# Reshaping a minibinder against a ribosomal-protein-alanine N-acetyltransferase

The starting design is a helical, 66-residue minibinder that lays its first and third helices against a ribosomal-protein-alanine N-acetyltransferase from unclassified Nitrospirota. All structures and changes in binding described here are computed predictions, with nothing measured.

Target sequence: MGKATGITIDFMKKEDLDQVMAIEQSSFSMPWSRNLFLSEFRSPSVSRLLVALVPDAPVRTIAGYLVFWLVAGEMHILNLATATGSRRLGIARRLVLAGLRHGYAKDARRAFLEVRVSNDPARKLYSSLGFTGTAVRRDYYDDPLEDAVLMTLEEGAFKSLVASLQEH

Starting binder: MKELTLEELLDAVRFLAKNPSGYSDIIEQIKEYLADGDFSDEESEKDEELAEALLEIAKARLEAAQ

This is the structural model for those sequences.
């Protein structure tokens, strides 16, 4: 967990989508469309979109983003990516922590996500935050066909994690 | 006659976020869930809240997909 870069977390703006789409297309074999991102802006009662910003850049520069839903006491992480040049800076971890802190303040008490069973970096990140694998969803992903692991952050672990963040 | 549980509807909306076809069918199933449900206690009110949120999301995504 590094503070050397001074990365800040902000809410995504529609103006960010050109940079977000560039990261999305370089990060995933089945990237979200621009219109799918725009649909999240149309559901503000449920959807949250965060960006990580490089400080002191001459223009607003996106290092990564997180999309999640908050509903019925639950947080559902849908999309997380970081720019290739920023992967060693802990950007993904900082985005997820910011999302979890925000969600907890909005009364979320459990968090959920799916990842490809082969996505070891993502599974390792979420496990380090207290998520555990709670189910396997067979043939959940296409291109290639692959199972998903459902990972869950249970209420006790969620509360403990957020409490640790309040100490800095 | 396929009656999806709320959990199955949630999974369907999350899955279709990556594959946007099928939202019109899911929208109708969520509407049926809301129409047929009894949401008179606190636990069932959360189920109604979740289903209404899924309906909002599915409609926004169908519109974005054309």

On binder helix 1, Leu10, Val13 and Arg14 gather around Trp69, on one of the target's strands. Arg14 also forms a salt bridge with target Glu114, while binder Asp11 pairs with target Arg137. Helix 3 runs from the target's Ala72 and Val71, past Trp69, to a target helix, where binder Arg61 pairs with Glu40 and binder Ala64 rests against Asn35 and Ser39.

## Round 1: R14M + A60G

This pair is predicted to impair binding severely. The variant cannot be placed reliably on the target, so its contacts are unknown. Methionine cannot reproduce binder Arg14's salt bridge to target Glu114, and glycine may loosen helix 3, where Ala60 only grazes the target. Either could contribute, and the starting design remains the baseline.

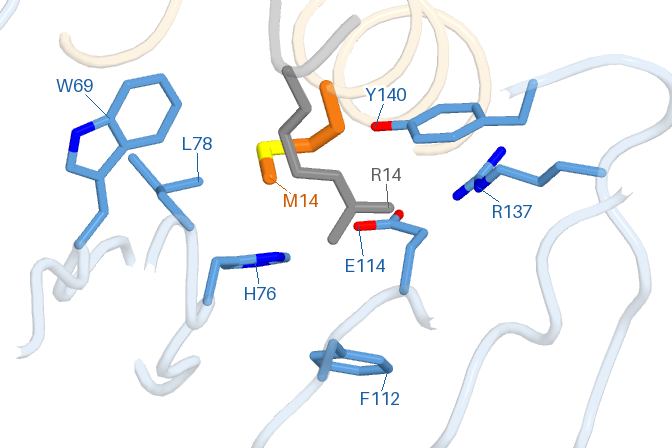
R14M near target Trp69, Glu114 and Arg137, with the old side chain gray, the new one orange and target residues blue. Only one of the repeated predictions is pictured each time, with dashes for its possible hydrogen bonds; the description keeps to bonds found in a majority of the models.

## Round 2: R14K

R14K gives a better predicted binder and becomes the baseline. Lysine retains the salt bridge to target Glu114 and the packing against Trp69 and Leu78, and adds packing and a hydrogen bond with His76. In this model its charge also avoids target Arg137. A slimmer cation probably fits this site of mixed charges more comfortably.

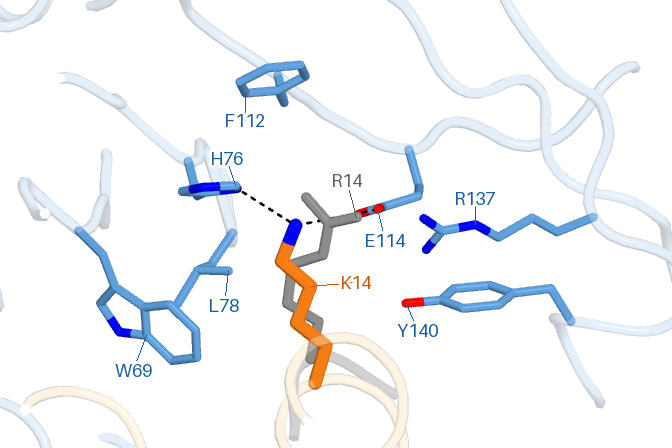
R14K among target Trp69, His76, Leu78, Glu114 and Arg137.

## Round 3: L50M

L50M, on helix 3, is predicted to stabilize the complex and is carried forward. Leucine lies against target Val71, whereas methionine reaches both Val71 and Ala72. Its flexible, unbranched chain seems to cover this small nonpolar patch more fully.

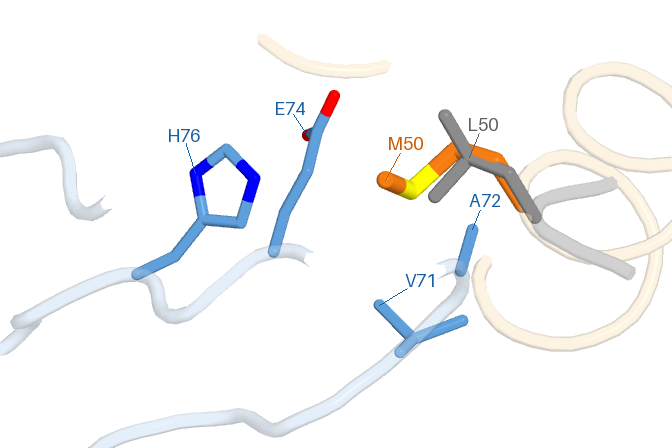
L50M beside target Val71, Ala72, Glu74 and His76.

## Round 4: D11T + A53G

Together these replacements are predicted to improve binding, and both enter the baseline. Binder Asp11 pairs with target Arg137 but also sits near the negative Glu114. Neutral threonine only skims Arg137, so relief from repulsion may outweigh the lost bridge.

On helix 3, Gly53 gives up most of alanine's contact with target Val46 and Val71, while binder Lys46 and Met50 gain contact with target Ala72 and Glu74, respectively. The helix may settle differently, but neither replacement can be credited alone.

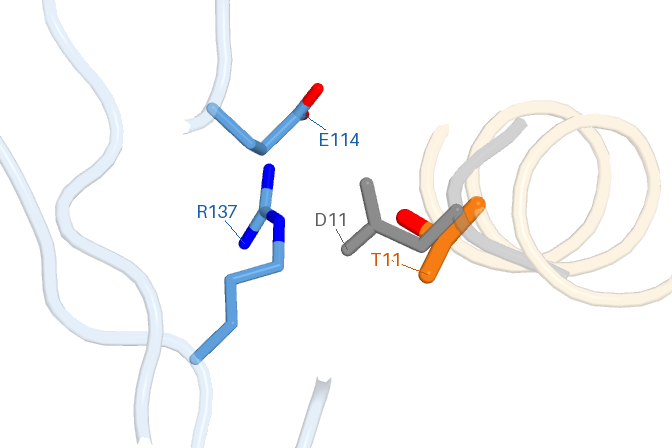
D11T with target Glu114 and Arg137.

## Round 5: F15G + G22E + I26L + K46R

This combination is a better predicted binder, and the whole set is kept. Gly15 removes a faint contact between the binder's loop and target Tyr140. Positions 22 and 26, on helix 2, make no lasting target contact before or after, and Arg46 leans on target Ala72 just as lysine does.

Nearby, binder Leu16 gains target Trp32, and binder Lys18 trades target Met30 for a salt bridge with Asp142. Binder Ala60 gains target Ser39, while binder Lys14 and Ala17 lose target Leu78 and Leu36. Glycine may let the loop rearrange, though its effect is not isolated.

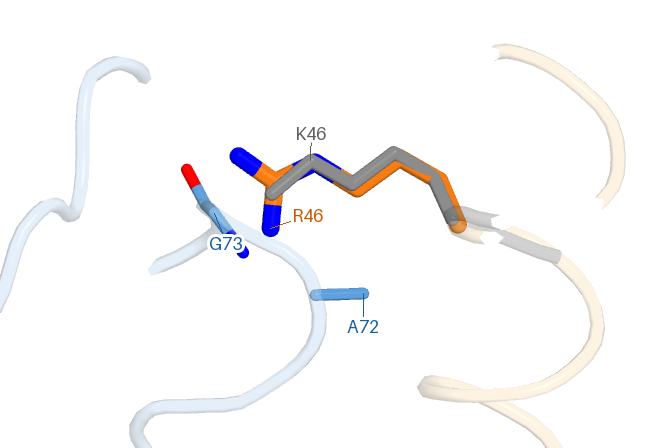
K46R next to target Ala72 and Gly73.

## Round 6: V13L + E56D + A60R + R61Y

This set is predicted to be very harmful and is dropped. Binder Leu13 engages target Trp69 more than valine does, and Arg60 hydrogen-bonds to the backbone of target Arg42. However, the shorter Asp56 loses glutamate's contacts with target Ser43 and Ser45, and Tyr61 turns the salt bridge to target Glu40 into a hydrogen bond. Binder Ala64 also loses its backbone hydrogen bond to target Asn35. The added packing apparently cannot repay these polar losses.

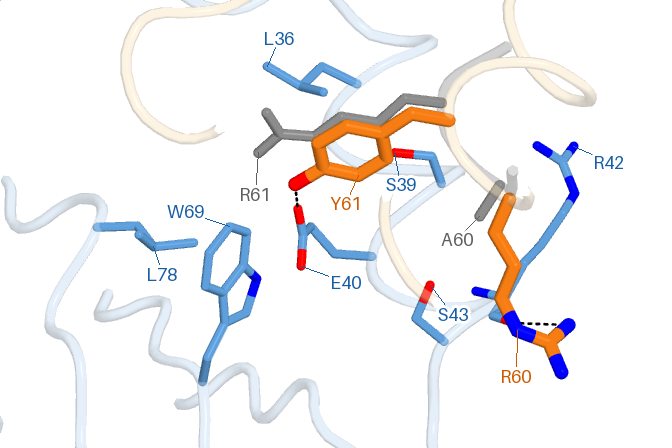
R61Y and A60R facing target Leu36, Ser39, Glu40 and Arg42.

## Round 7: L26I + R46K + E48Q + L62R

These replacements are predicted to be harmless but bring no gain, so the baseline stands. Binder positions 26, 48 and 62 stay off the interface, and either cation at 46 touches target Ala72. Since L26I and R46K undo part of round 5, that earlier gain may owe more to F15G or G22E.

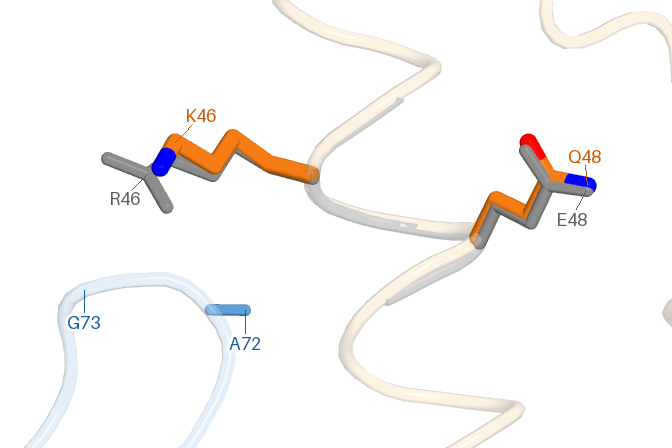
R46K and E48Q near target Ala72 and Gly73.

## Round 8: P20A

P20A leaves predicted binding about the same and is not adopted. Neither residue at this helix 2 position holds a contact with the target. Binder Lys14 regains target Leu78 and binder Lys18 loses its bridge to target Asp142, as in round 7, which suggests that this bridge is dispensable.

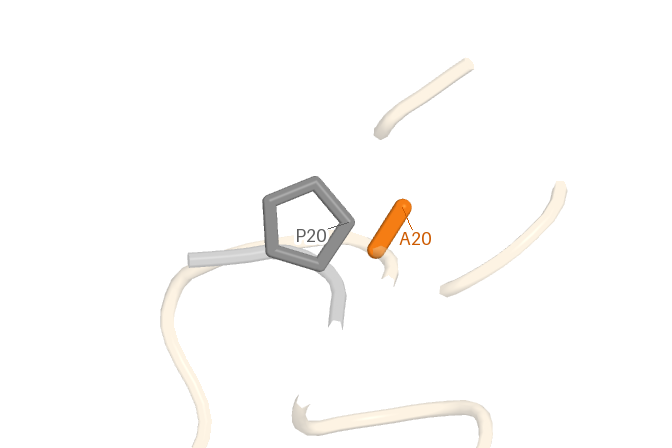
P20A, with no target residue close enough to be drawn.

## Round 9: E49D + R61M

The pair makes a poorer predicted binder and is set aside. Asp49 preserves glutamate's contact with target Ala72. Met61 still meets target Leu36 and adds Ser39, but has no charge to pair with Glu40. That missing salt bridge is the likelier cause, although E49D could also play a part.

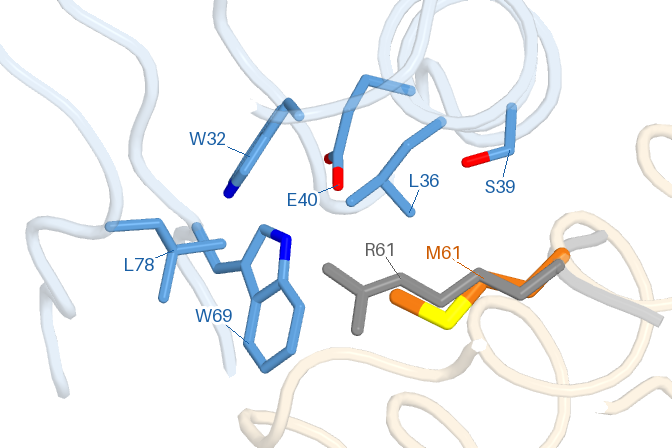
R61M near target Leu36, Ser39 and Glu40.

## Round 10: T11E + E49F + R61M + A64I

These changes are predicted to destabilize the complex greatly, and none is kept. Glu11 restores a bridge to target Arg137, along with the like-charge encounter with Glu114. Phe49 has only a glancing contact with target Val71 and Ala72, and Met61 again forfeits target Glu40. Bulkier Ile64 reaches target Leu38 and Arg42 but lacks alanine's backbone hydrogen bond to Asn35. Several penalties may be adding up.

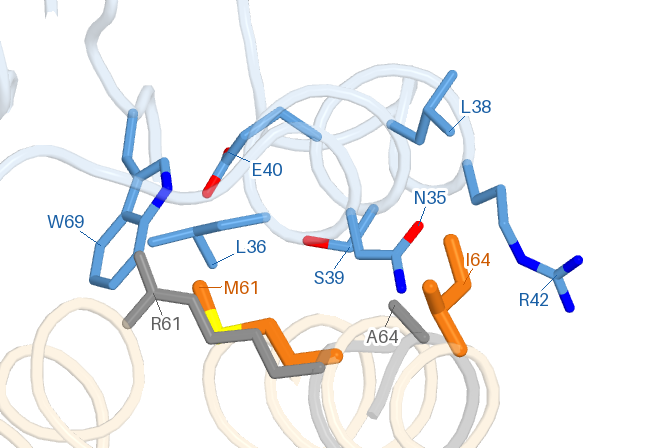
A64I and R61M along target Asn35, Leu38, Ser39, Glu40 and Arg42.

## Round 11: I57V

I57V is predicted to be neutral, leaving the baseline unchanged. Valine sits against target Val46 and Trp69, as isoleucine does. Both side chains are branched and nonpolar, and this helix 3 position appears able to spare a carbon.

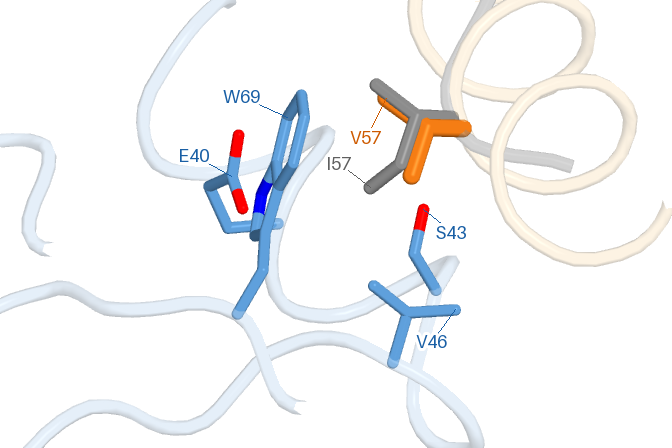
I57V beside target Val46 and Trp69.

## Round 12: E7D + K14G + E49K + E63A

The result is a far poorer predicted binder, which is discarded. Gly14 loses lysine's salt bridge to target Glu114, its hydrogen bond to His76 and most of its contact with Trp69. Asp7 no longer bridges to target Arg137, Lys49 loosens the contact with target Ala72, and Ala63 drops a marginal one with target Arg42. Removing binder Lys14 is the leading suspect, though it is not tested alone.

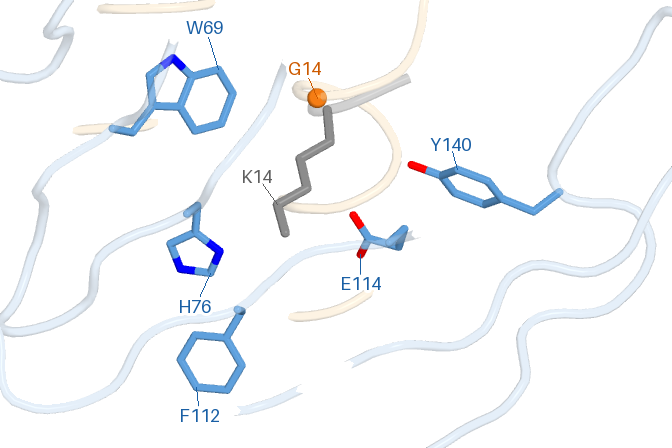
K14G with target Trp69, His76 and Glu114.

## Round 13: E7R + L16Y

Predicted binding is essentially unchanged by this pair, and the baseline stays. Reversing the charge at binder position 7 switches its salt bridge from target Arg137 to Glu74. Tyr16 rests on target Leu36 in place of Trp32, and binder Arg46 gains a bridge to target Asp107. The new partners may simply compensate for the old.

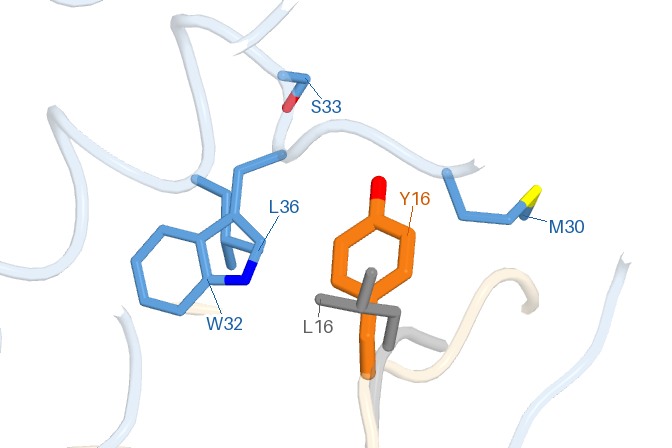
L16Y near target Met30, Trp32 and Leu36.

## Round 14: V13R + L16F

These replacements are predicted to impair binding sharply and are not retained. Arg13 loses valine's slight contact with target Trp69, Phe16 loses leucine's contact with target Trp32, and neither finds another partner. With tyrosine tolerated at 16 in round 13, a long, charged residue at 13 looks the more suspect, but the contacts do not explain so large a drop.

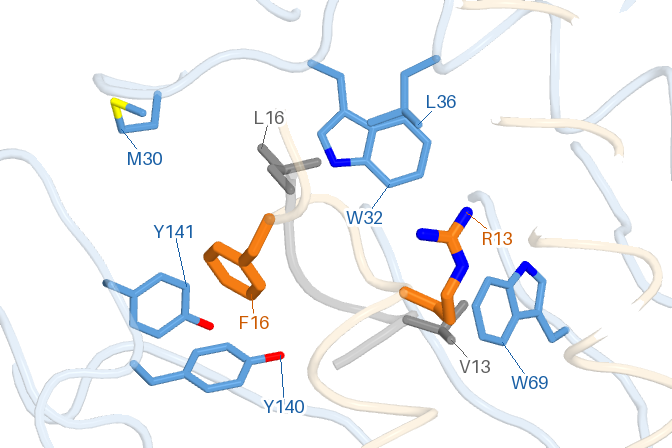
L16F and V13R with target Trp32, Leu36, Trp69 and Tyr140.

## Round 15: A60S + R61M

This pair is predicted to be strongly harmful, so the baseline holds. Ser60 exchanges alanine's packing against target Ser39 and Arg42 for a hydrogen bond to the Ser39 backbone. Met61 keeps target Leu36 but loses the Glu40 bridge. The fall exceeds that in round 9, hinting that serine adds a cost, although that variant also carries E49D.

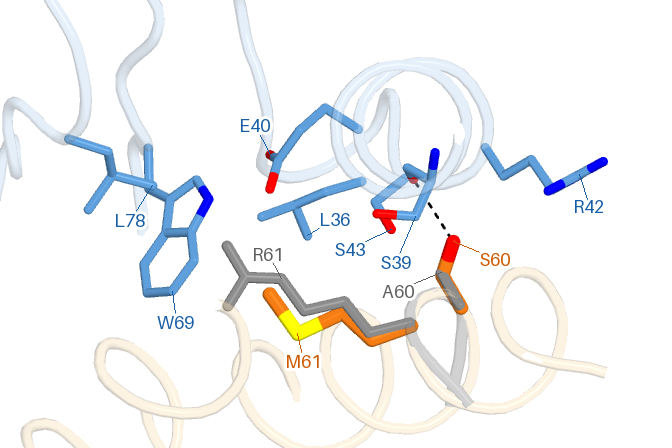
R61M and A60S opposite target Leu36, Ser39, Glu40 and Arg42.

## Round 16: L16M

L16M is predicted to be harmless, with no clear benefit, and is not carried forward. Leucine touches target Trp32, while methionine spreads across Met30, Trp32 and Leu36. Broader coverage from this loop position seems to add little.

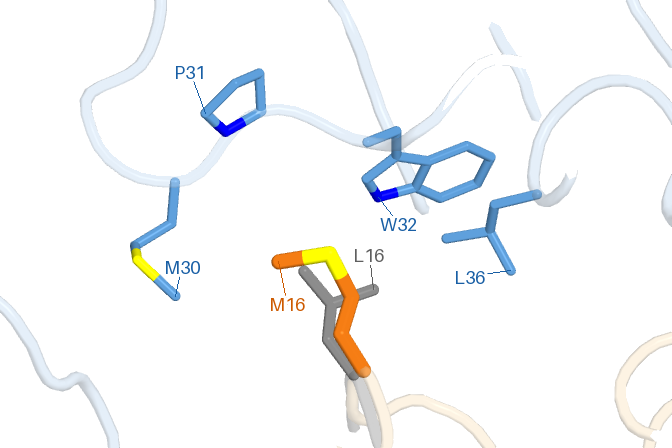
L16M among target Met30, Pro31, Trp32 and Leu36.

## Round 17: R61F

R61F alone is predicted to destabilize the complex severely and is rejected. The ring lies against target Leu36 and Ser39 but offers Glu40 no counter-charge. This single replacement shows that binder Arg61 matters in the predictions, most plausibly through its salt bridge.

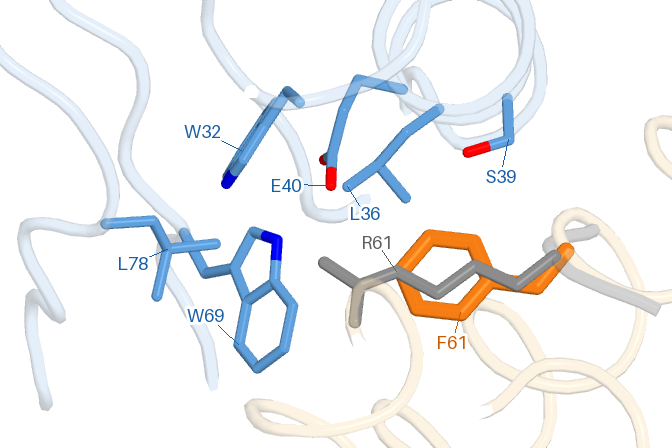
R61F beside target Leu36, Ser39 and Glu40.

## Round 18: R61Y

R61Y yields a much poorer predicted binder, so arginine stays. Tyrosine contacts target Leu36, Ser39 and Glu40 and even hydrogen-bonds to Glu40, while binder Ala64 loses its backbone hydrogen bond to target Asn35. A neutral donor apparently cannot stand in for the positive charge. This replacement could account for much of the loss in round 6.

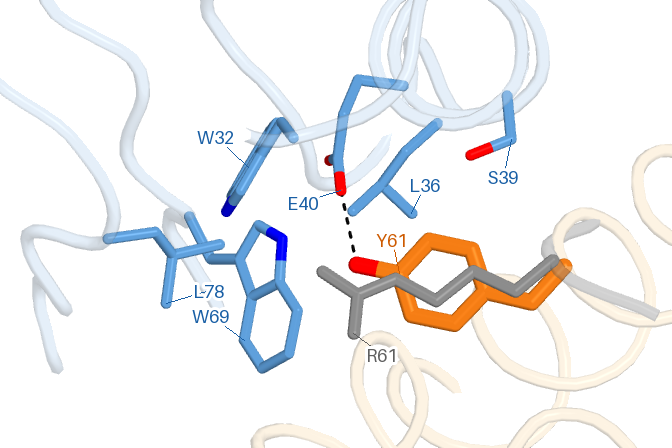
R61Y near target Leu36, Ser39 and Glu40.

## The final design and what the target favors

The best design is the baseline from round 5, carrying D11T + R14K + F15G + G22E + I26L + K46R + L50M + A53G. It is a far better predicted binder than the start, and its interface is modelled with confidence.

Final binder: MKELTLEELLTAVKGLAKNPSEYSDLIEQIKEYLADGDFSDEESERDEEMAEGLLEIAKARLEAAQ

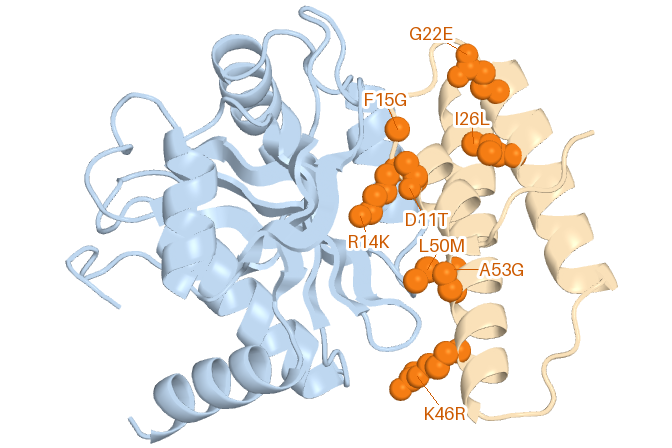
The whole final complex, with the target pale blue, the binder pale orange and side chains that differ from the start as orange spheres.

The predictions favor a positive anchor on each contacting helix. At binder position 14, lysine suits the site formed by target Trp69, His76 and Glu114 better than arginine. At 61, arginine pairs with target Glu40, and every variant with methionine, phenylalanine or tyrosine there is a poorer predicted binder.

Along helix 3, the favored pattern is methionine at 50 over target Val71 and Ala72, and isoleucine or valine at 57 against target Val46 and Trp69. Combined replacements give more tentative support to neutral threonine at 11, a glutamate at 56 long enough to reach target Ser45, and small alanines at 60 and 64 against the target helix. Binder positions 7 and 16 allow some variety, as do the tested sites off the interface.

The predictions argue against removing either anchor's charge and, less certainly, against an acid at binder position 11 or arginine at 13. Above all, they disfavor giving up the pairing with target Glu40 in exchange for extra packing.